Side-chain edits in a minibinder against a GntR family regulator

The site on this target, a GntR family transcriptional regulator from Bacillota, poses a mixed chemical problem. Its helices and loops place nonpolar side chains beside charged residues and exposed backbone, so a binder has to cover the nonpolar surface without leaving polar groups cut off from both water and a partner.

Target sequence: MIDYKNTSLANQVFAAIEKNILTGVYPAGEPISEPRLSAELGVSRTPIREAITRLEAERLIKQTSSGMIVVGISKKDVEEMYAVKKAMEPYATELAVKNMSAEGLEKLREILEQQEFYVTKSNAEKIKDLDTEFHDIIYSESASPTLESILSPLHHKLMRFRKVSLQFSDRSTQSVEEHKQLFEAIEAGDAQKAKELMAEHVNNACKNIMGGM

Starting minibinder, 93 residues: SKKELARLRKKLEKLRKELVRALKEMEELVAKGNKDKKELERIKKEFDKAAKEFKKTLKKFSKYADEEETWQFKITLFASKLVFQELVEAAEQ

Folding the sequences together gives this model.
Amino acid sequence: MIDYKNTSLANQVFAAIEKNILTGVYPAGEPISEPRLSAELGVSRTPIREAITRLEAERLIKQTSSGMIVVGISKKDVEEMYAVKKAMEPYATELAVKNMSAEGLEKLREILEQQEFYVTKSNAEKIKDLDTEFHDIIYSESASPTLESILSPLHHKLMRFRKVSLQFSDRSTQSVEEHKQLFEAIEAGDAQKAKELMAEHVNNACKNIMGGM
Amino acid sequence: SKKELARLRKKLEKLRKELVRALKEMEELVAKGNKDKKELERIKKEFDKAAKEFKKTLKKFSKYADEEETWQFKITLFASKLVFQELVEAAEQ
């Protein structure tokens, strides 16, 4: 039997450790260890090691000569992730317009309509899920596995803060309006306009999360 | 001033622990399935008080601290508020 249970448990362990890092249960700069995590979370070392591998890959912790330490989410790392998105996401959007399938366009329309509904309900969780779907469709429709493999994980990684940004600021209404304008350019086949609108959208998201509470 | 920065950092660390305590109390309330509205409101008041003082102290701290350290405390406050709101919603169901 494949160890699918360990994979799911490792994801749960990752989420729990990430939450504790972000809320300061495990403060940035503090040492952290497998025995401590295993004891506190009540799980064996295997899912702990798997979660640690992912935490290190996502730069929430780092190995030092003295052991692991908590890094947290660095401002510099977030700035760099947005720099990559700013450089590449407008191009992926341009390609998506040129390659857009009828099915992809209809999914974008449905997602936008749902986003507009949930803005009126102030439901940040649903808006966040729909935002992820909207962007992933654009990445898929770019017909570039390279761009999708780079951009999708970056977007998903940054989603941890978008719920708060969208719920506690005018950003949720602004973001959905930006998606609406972007969709209209995509529907019209205006690749250059869609590229420019995505560039503005990414820049606005960056400014919001960098200045948010 | 290095003295003022150290004082504010120590205060932020104390307030961080107060936020963590309130989060854990709310987690326990949710885990028990307890619908004690009085206890829920008590924990909400404790969290709100600590978060308000954390934000006020952080504003002062940012005058002296570098951007990365200030950012880390901002993340702590913002993530704590997010997690707490989710727990409150779970407790109210």
């Amino acid at each position: 039997m494949i160890d699918y249970k360990n994979t799911s448990l490792a994801n749960q362990v990752f989420a729990a450790i990430e939450k504790n890092i972000l809320t300061g249960v495990y403060p940035a700069g503090e040492p952290i260890s497998e025995p401590r995590l295993s004891a506190e979370l009540g799980v064996s070392r295997t899912p702990i090691r798997e979660a640690i591998t992912r935490l290190e890959a996502e730069r929430l912790i780092k190995q030092t000569s003295s052991g692991m330490i908590v890094v947290g989410i660095s401002k510099k790392d977030v700035e760099e992730m947005y720099a990559v998105k700013k450089a590449m996401e407008p191009y992926a959007t341009e390609l998506a317009v040129k390659n857009m399938s009828a099915e992809g366009l209809e999914k974008l329309r449905e997602i936008l309509e749902q986003q507009e509904f949930y803005v009126t309900k102030s439901n940040a969780e649903k808006i966040k899920d729909l935002d992820t779907e909207f962007h992933d469709i654009i990445y898929s429709e770019s017909a570039s596995p390279t761009l999708e493999s780079i951009l999708s994980p970056l977007h998903h990684k940054l989603m941890r803060f978008r719920k708060v940004s969208l719920q506690f600021s005018d950003r949720s209404t602004q973001s959905v309006e930006e998606h609406k304008q972007l969709f209209e350019a995509i529907e019209a086949g205006d690749a250059q306009k869609a590229k420019e609108l995505m560039a503005e959208h990414v820049n606005n998201a960056c400014k919001n999360i960098m200045g948010g509470m | 001033s290095k003295k003022e920065l150290a004082r504010l950092r120590k205060k932020l660390e104390k307030l961080r622990k107060e936020l963590v305590r309130a989060l854990k109390e709310m987690e326990e309330l949710v885990a028990k399935g307890n619908k004690d509205k009085k206890e829920l409101e008590r924990i909400k008041k404790e969290f709100d008080k600590a978060a308000k003082e954390f934000k006020k102290t952080l504003k002062k701290f940012s005058k002296y601290a570098d951007e990365e350290e200030t950012w880390q405390f901002k993340i702590t406050l913002f993530a704590s508020k997010l997690v707490f709101q989710e727990l409150v919603e779970a407790a109210e169901q």

The binder meets the site with helices 1 and 3. Each mutant is made from the best design so far, called the template, and is compared with it. Every structure and outcome described here is computed rather than measured.

(1) S80V scores below the template and is dropped. Ser80, on binder helix 3, only grazes target Thr23, and valine does no more, while binder Arg16 loses its packing against target Gly24. The edit may cost a hydroxyl without burying useful surface in return, although so marginal a contact explains little.

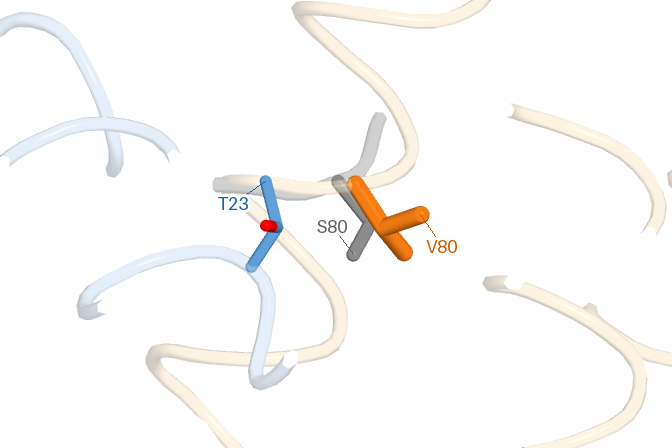
S80V near target Thr23, with the old side chain in gray, the new one in orange and the target residue in blue. These views use one predicted model apiece and draw its polar contacts as dashes; only those that persist from model to model count as bonds in the text.

(2) R16A/E67W gives a large predicted loss. In the template, Arg16 on helix 1 lies against target Gly24 and Pro27 and hydrogen-bonds to the backbone of that glycine, while Glu67 on helix 3 forms a salt bridge with target Lys75. Alanine lacks the reach of arginine, and tryptophan lacks the charge of glutamate. The mutant cannot be placed reliably on the target, and either edit could be responsible.

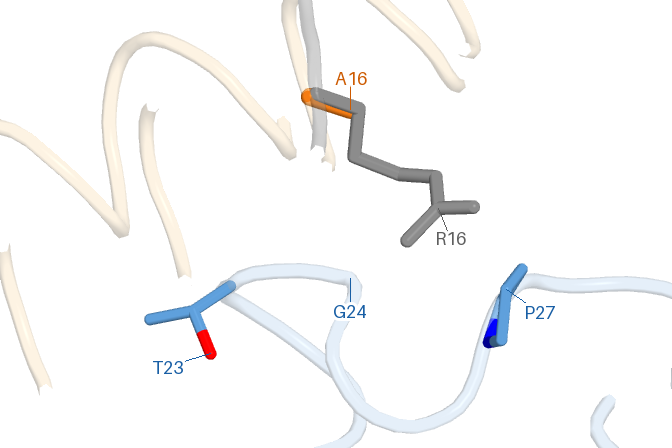
R16A, with the mutant laid onto the template's pose, beside target Thr23, Gly24 and Pro27.

(3) R16N leaves predicted affinity about level, and the template stands. Binder Asn16 gives up the arginine's contacts with target Gly24 and Pro27 but hydrogen-bonds to the backbone of target Thr23. Binder Leu82 also loses touch with target Lys163. One backbone hydrogen bond seems able to replace another, so position 16 apparently does not need a positive charge.

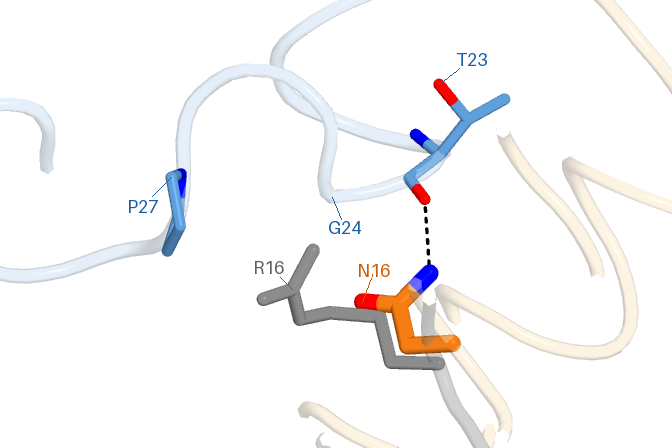
R16N beside target Thr23, Gly24 and Pro27.

(4) With Q72E/I75V, predicted affinity falls sharply. On binder helix 3, Gln72 hydrogen-bonds to the backbone of target Ile73, and Ile75 rests against target Phe161. The mutant has no dependable modelled arrangement. Glutamate cannot donate a hydrogen bond as the glutamine amide can, and valine offers the aromatic ring one carbon less. Both are plausible costs, which this pair does not separate.

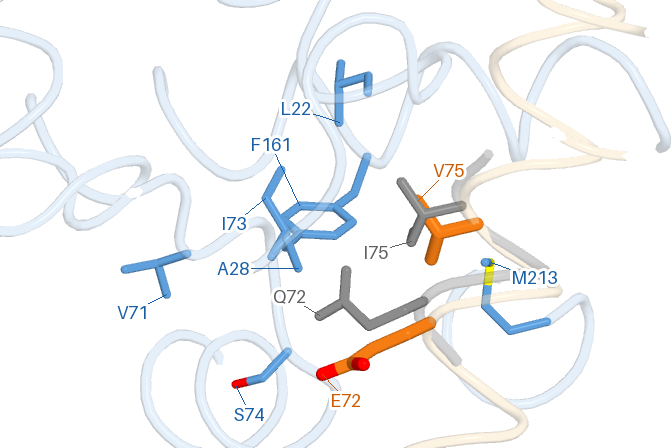
Q72E/I75V among target Leu22, Ala28, Ile73, Ser74 and Phe161.

(5) K55R/F78M scores about the same as the template and is not retained. Position 55, on binder helix 2, makes no lasting target contact with either side chain. On helix 3, Phe78 touches target Met213, and the more flexible Met78 reaches target Ser165 and Leu166 as well. Binder Glu68 adds a hydrogen bond to the backbone of target Lys76, binder Ile75 meets target Leu22, and binder Leu82 trades target Lys163 for Gln167. Broader contact alone does not ensure a predicted gain.

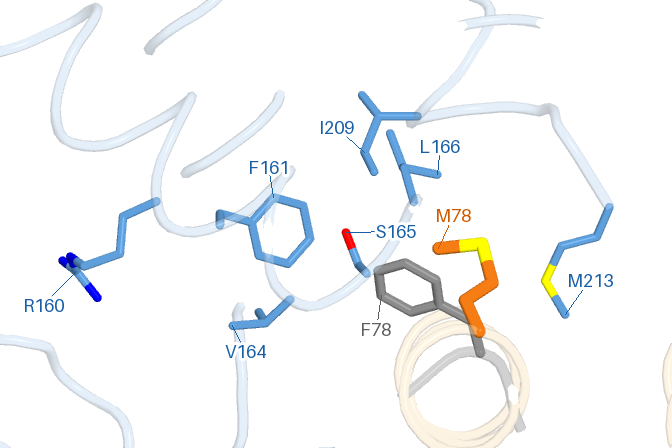
F78M among target Phe161, Val164, Ser165, Leu166 and Met213.

(6) E28A/F78M brings a predicted gain and becomes the template. Neither Glu28 nor Ala28, on binder helix 1, holds a steady contact with the target. Binder Met78 now lies against target Ser165 instead of Met213, and the changes at binder Glu68, Ile75 and Leu82 seen in mutant 5 recur. Since that mutant also carries F78M, alanine may contribute here, perhaps by stabilizing its helix, but neither edit is tested alone.

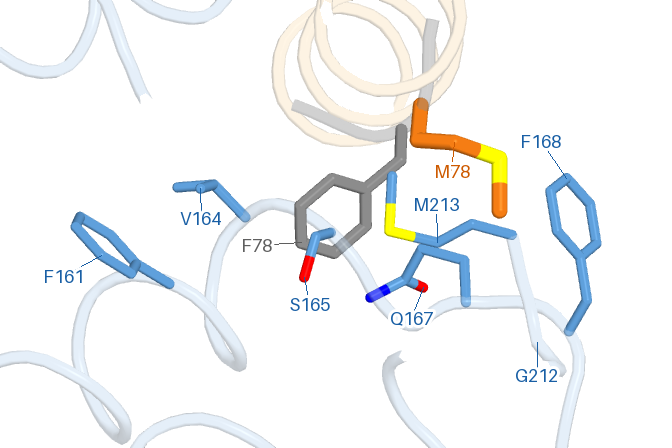
F78M among target Phe161, Val164, Ser165, Gln167 and Met213.

(7) Predicted affinity falls with E68D/V83K. Glu68 on binder helix 3 lies along target Ser74 and Lys75 and hydrogen-bonds to the backbone of target Lys75 and Lys76; the shorter aspartate keeps only the Lys75 contacts. On the same helix, Val83 touches target Lys19 and Thr23, whereas Lys83 meets only the like-charged lysine. Among other shifts, binder Trp71 moves its hydrogen bond from the backbone of target Ile73 to that of Ile209. Reduced reach, charge repulsion or both could explain the loss.

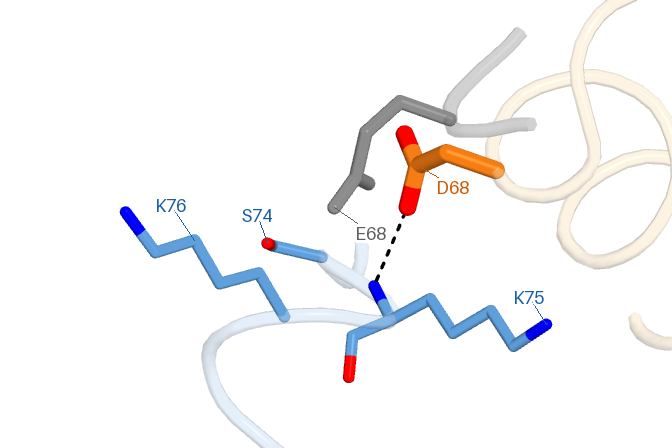
E68D beside target Ser74, Lys75 and Lys76.

(8) A79V/V83S scores far below the template. Ala79 on binder helix 3 sits against target Leu22 and Thr23, and its backbone hydrogen-bonds to that of target Val164. A branched valine could crowd so close an approach, while serine removes much of the nonpolar surface that binder Val83 presents to target Lys19 and Thr23. The mutant yields no trustworthy complex in which to check either idea.

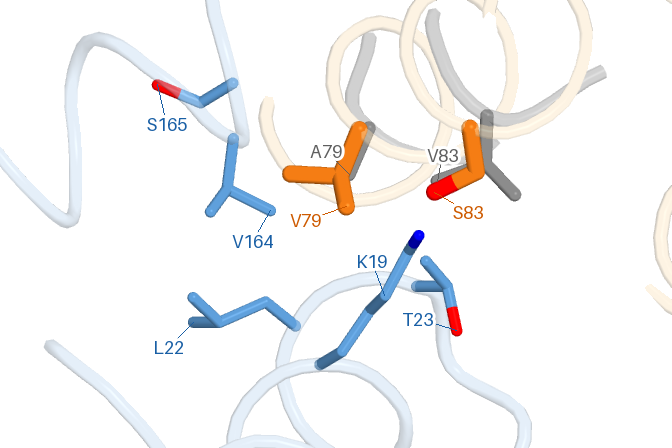
A79V/V83S among target Lys19, Leu22, Thr23, Val164 and Ser165.

(9) With V20I, predicted affinity rises, and the edit is carried forward. Both side chains, on binder helix 1, rest on target Val25 in a loop, and the extra carbon of isoleucine probably fills this nonpolar contact better. The gain comes even though binder Arg16 and Ser80 lose hydrogen bonds to the backbone of target Gly24 and Thr23, respectively, and binder Val83 slips off that threonine.

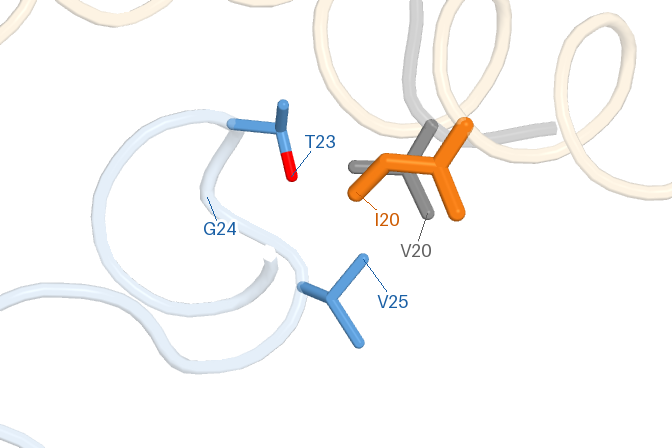
V20I beside target Thr23, Gly24 and Val25.

(10) E68Q/A79I produces a large predicted loss. Glutamine preserves the length of binder Glu68 but removes its negative charge beside target Lys75 and Lys76. Isoleucine adds bulk where binder Ala79 meets target Leu22 and Thr23. As in mutant 8, a β-branched residue at position 79 accompanies an uncertain placement of the binder. This suggests crowding, although the partner edit may contribute in each case.

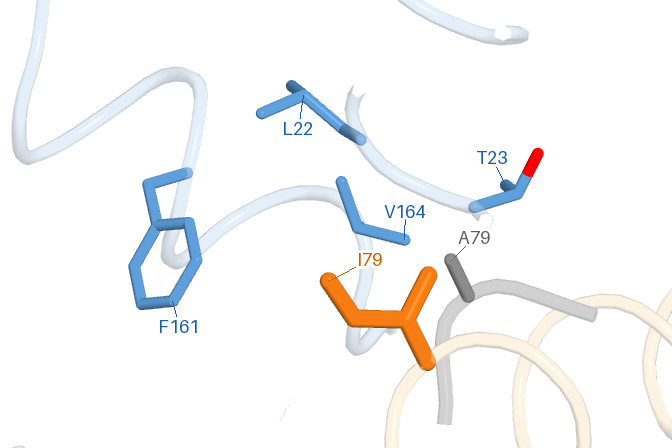
A79I among target Leu22, Thr23, Phe161 and Val164.

(11) S62K/L82G scores above the template and replaces it. Position 62, on binder helix 2, has no persistent target contact before or after. Leu82 on helix 3 leans on target Val164, whereas Gly82 only brushes target Val164 and Gln167. The contacts do not explain the gain, and glycine usually weakens a helix. Removing bulk might ease the fit, or the lysine might act within the binder.

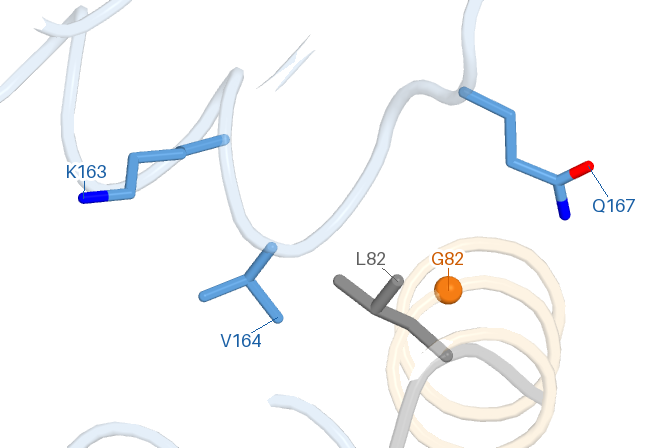
L82G beside target Lys163, Val164 and Gln167.

(12) L5A/T70A makes no clear predicted difference and is left out. Neither position 5 on binder helix 1 nor position 70 on helix 3 engages the target steadily, with the original side chain or with alanine. Binder Lys74 gains a hydrogen bond to the backbone of target Gly211, without evident benefit. The trimmed side chains appear to matter little to this interface.

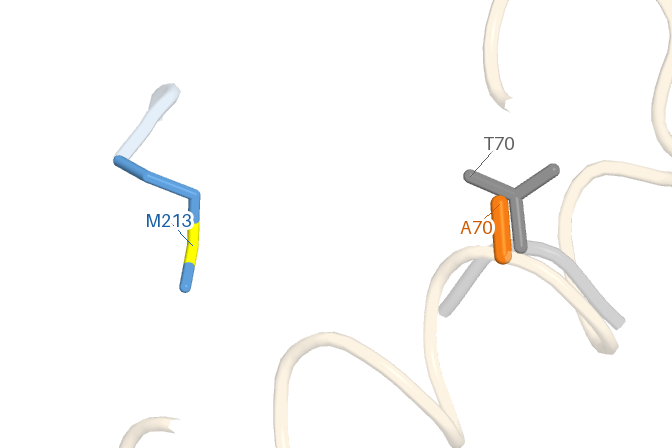
T70A near target Met213.

(13) A79E lowers predicted affinity. Binder Glu79 still touches target Leu22 and Thr23, but it brings a larger, charged group to a spot formerly served by a methyl, probably at a cost in space and lost hydration. New contacts elsewhere, including a salt bridge from binder Glu27 to target Lys19, do not compensate. This single edit supports the preference for alanine that mutants 8 and 10 only suggest.

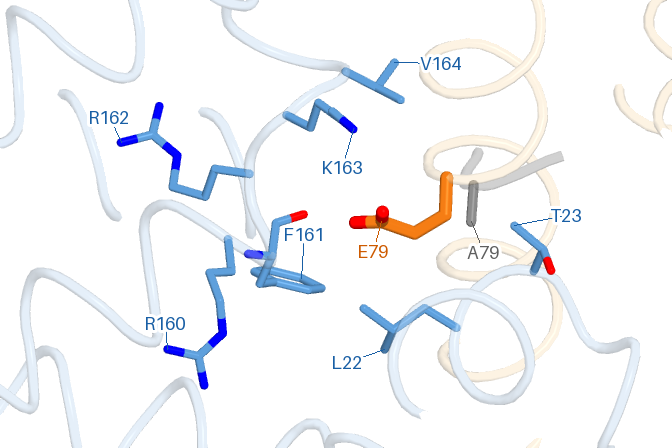
A79E among target Leu22, Thr23, Phe161, Lys163 and Val164.

(14) A large predicted loss follows Q72R/K74F. In the template, Gln72 touches target Ala28 and hydrogen-bonds to the backbone of target Ile73. Binder Lys74, also on helix 3, hydrogen-bonds to the backbone of target Ile209 and Met210, near the end of a helix, and lies along target Gly212 and Met213. Phenylalanine cannot supply those bonds, and arginine may be too long for the glutamine's place. With no reliable complex for the mutant, the share of each edit is unknown.

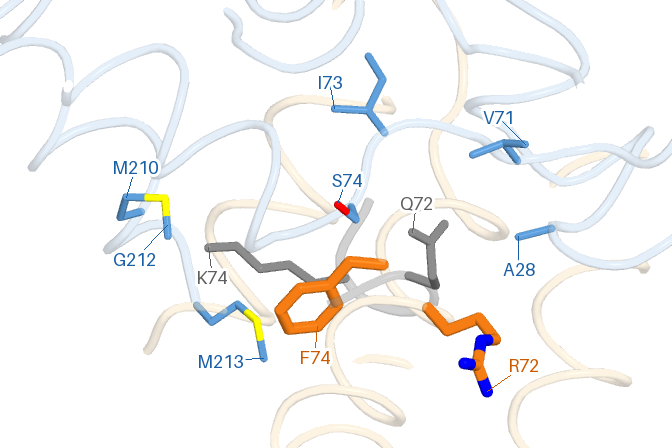
Q72R/K74F, laid onto the template's pose, among target Ala28, Ile73, Met210, Gly212 and Met213.

(15) E67P/E68K scores below the template. Neither new residue keeps steady contact with the target. Binder Pro67 forfeits the salt bridge to target Lys75, and binder Lys68 loses the packing and backbone hydrogen bonds along target Ser74 to Lys76. Binder Trp71 also leaves target Phe161, while binder Gln85 finds target Gln167. This lysine-bearing stretch of the target probably prefers acidic partners, although proline could also alter the binder's backbone.

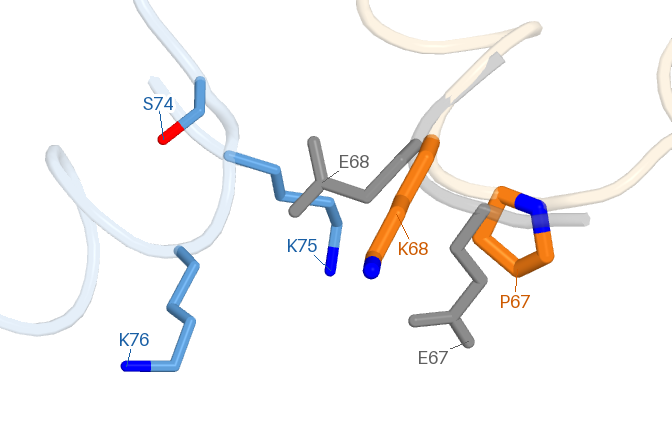
E67P/E68K beside target Ser74, Lys75 and Lys76.

The best design overall is mutant 11, which carries V20I/E28A/S62K/F78M/L82G. It scores far above the starting design, and its interface is predicted with confidence.

Final sequence: SKKELARLRKKLEKLRKELIRALKEMEALVAKGNKDKKELERIKKEFDKAAKEFKKTLKKFKKYADEEETWQFKITLMASKGVFQELVEAAEQ

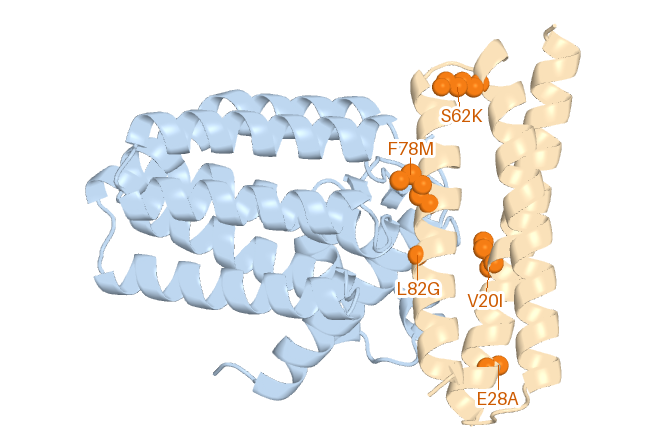
The final complex, with the target in pale blue, the binder in pale orange and the side chains that differ from the start as orange spheres.

The predictions favor an interface carried mainly by binder helix 3. Its polar contacts come from glutamates at 67 and 68, facing target Lys75 and the nearby backbone, and from the hydrogen-bond donors Gln72 and Lys74, facing the backbone of target Ile73, Ile209 and Met210. Binder Trp71, Ile75 and Val83 supply nonpolar packing. Most of these assignments rest on paired edits, and that of Trp71 on modelled contacts alone. Single edits favor isoleucine over valine at 20 on helix 1, against target Val25, along with alanine at 79 and serine at 80. Position 16 accepts arginine or asparagine, 78 accepts methionine, and 82 does not need a large side chain. The predictions argue against bulk or charge at 79, and against combinations that remove the acids at 67 and 68, replace the donors at 72 and 74, shorten the side chain at 75 or make 83 polar.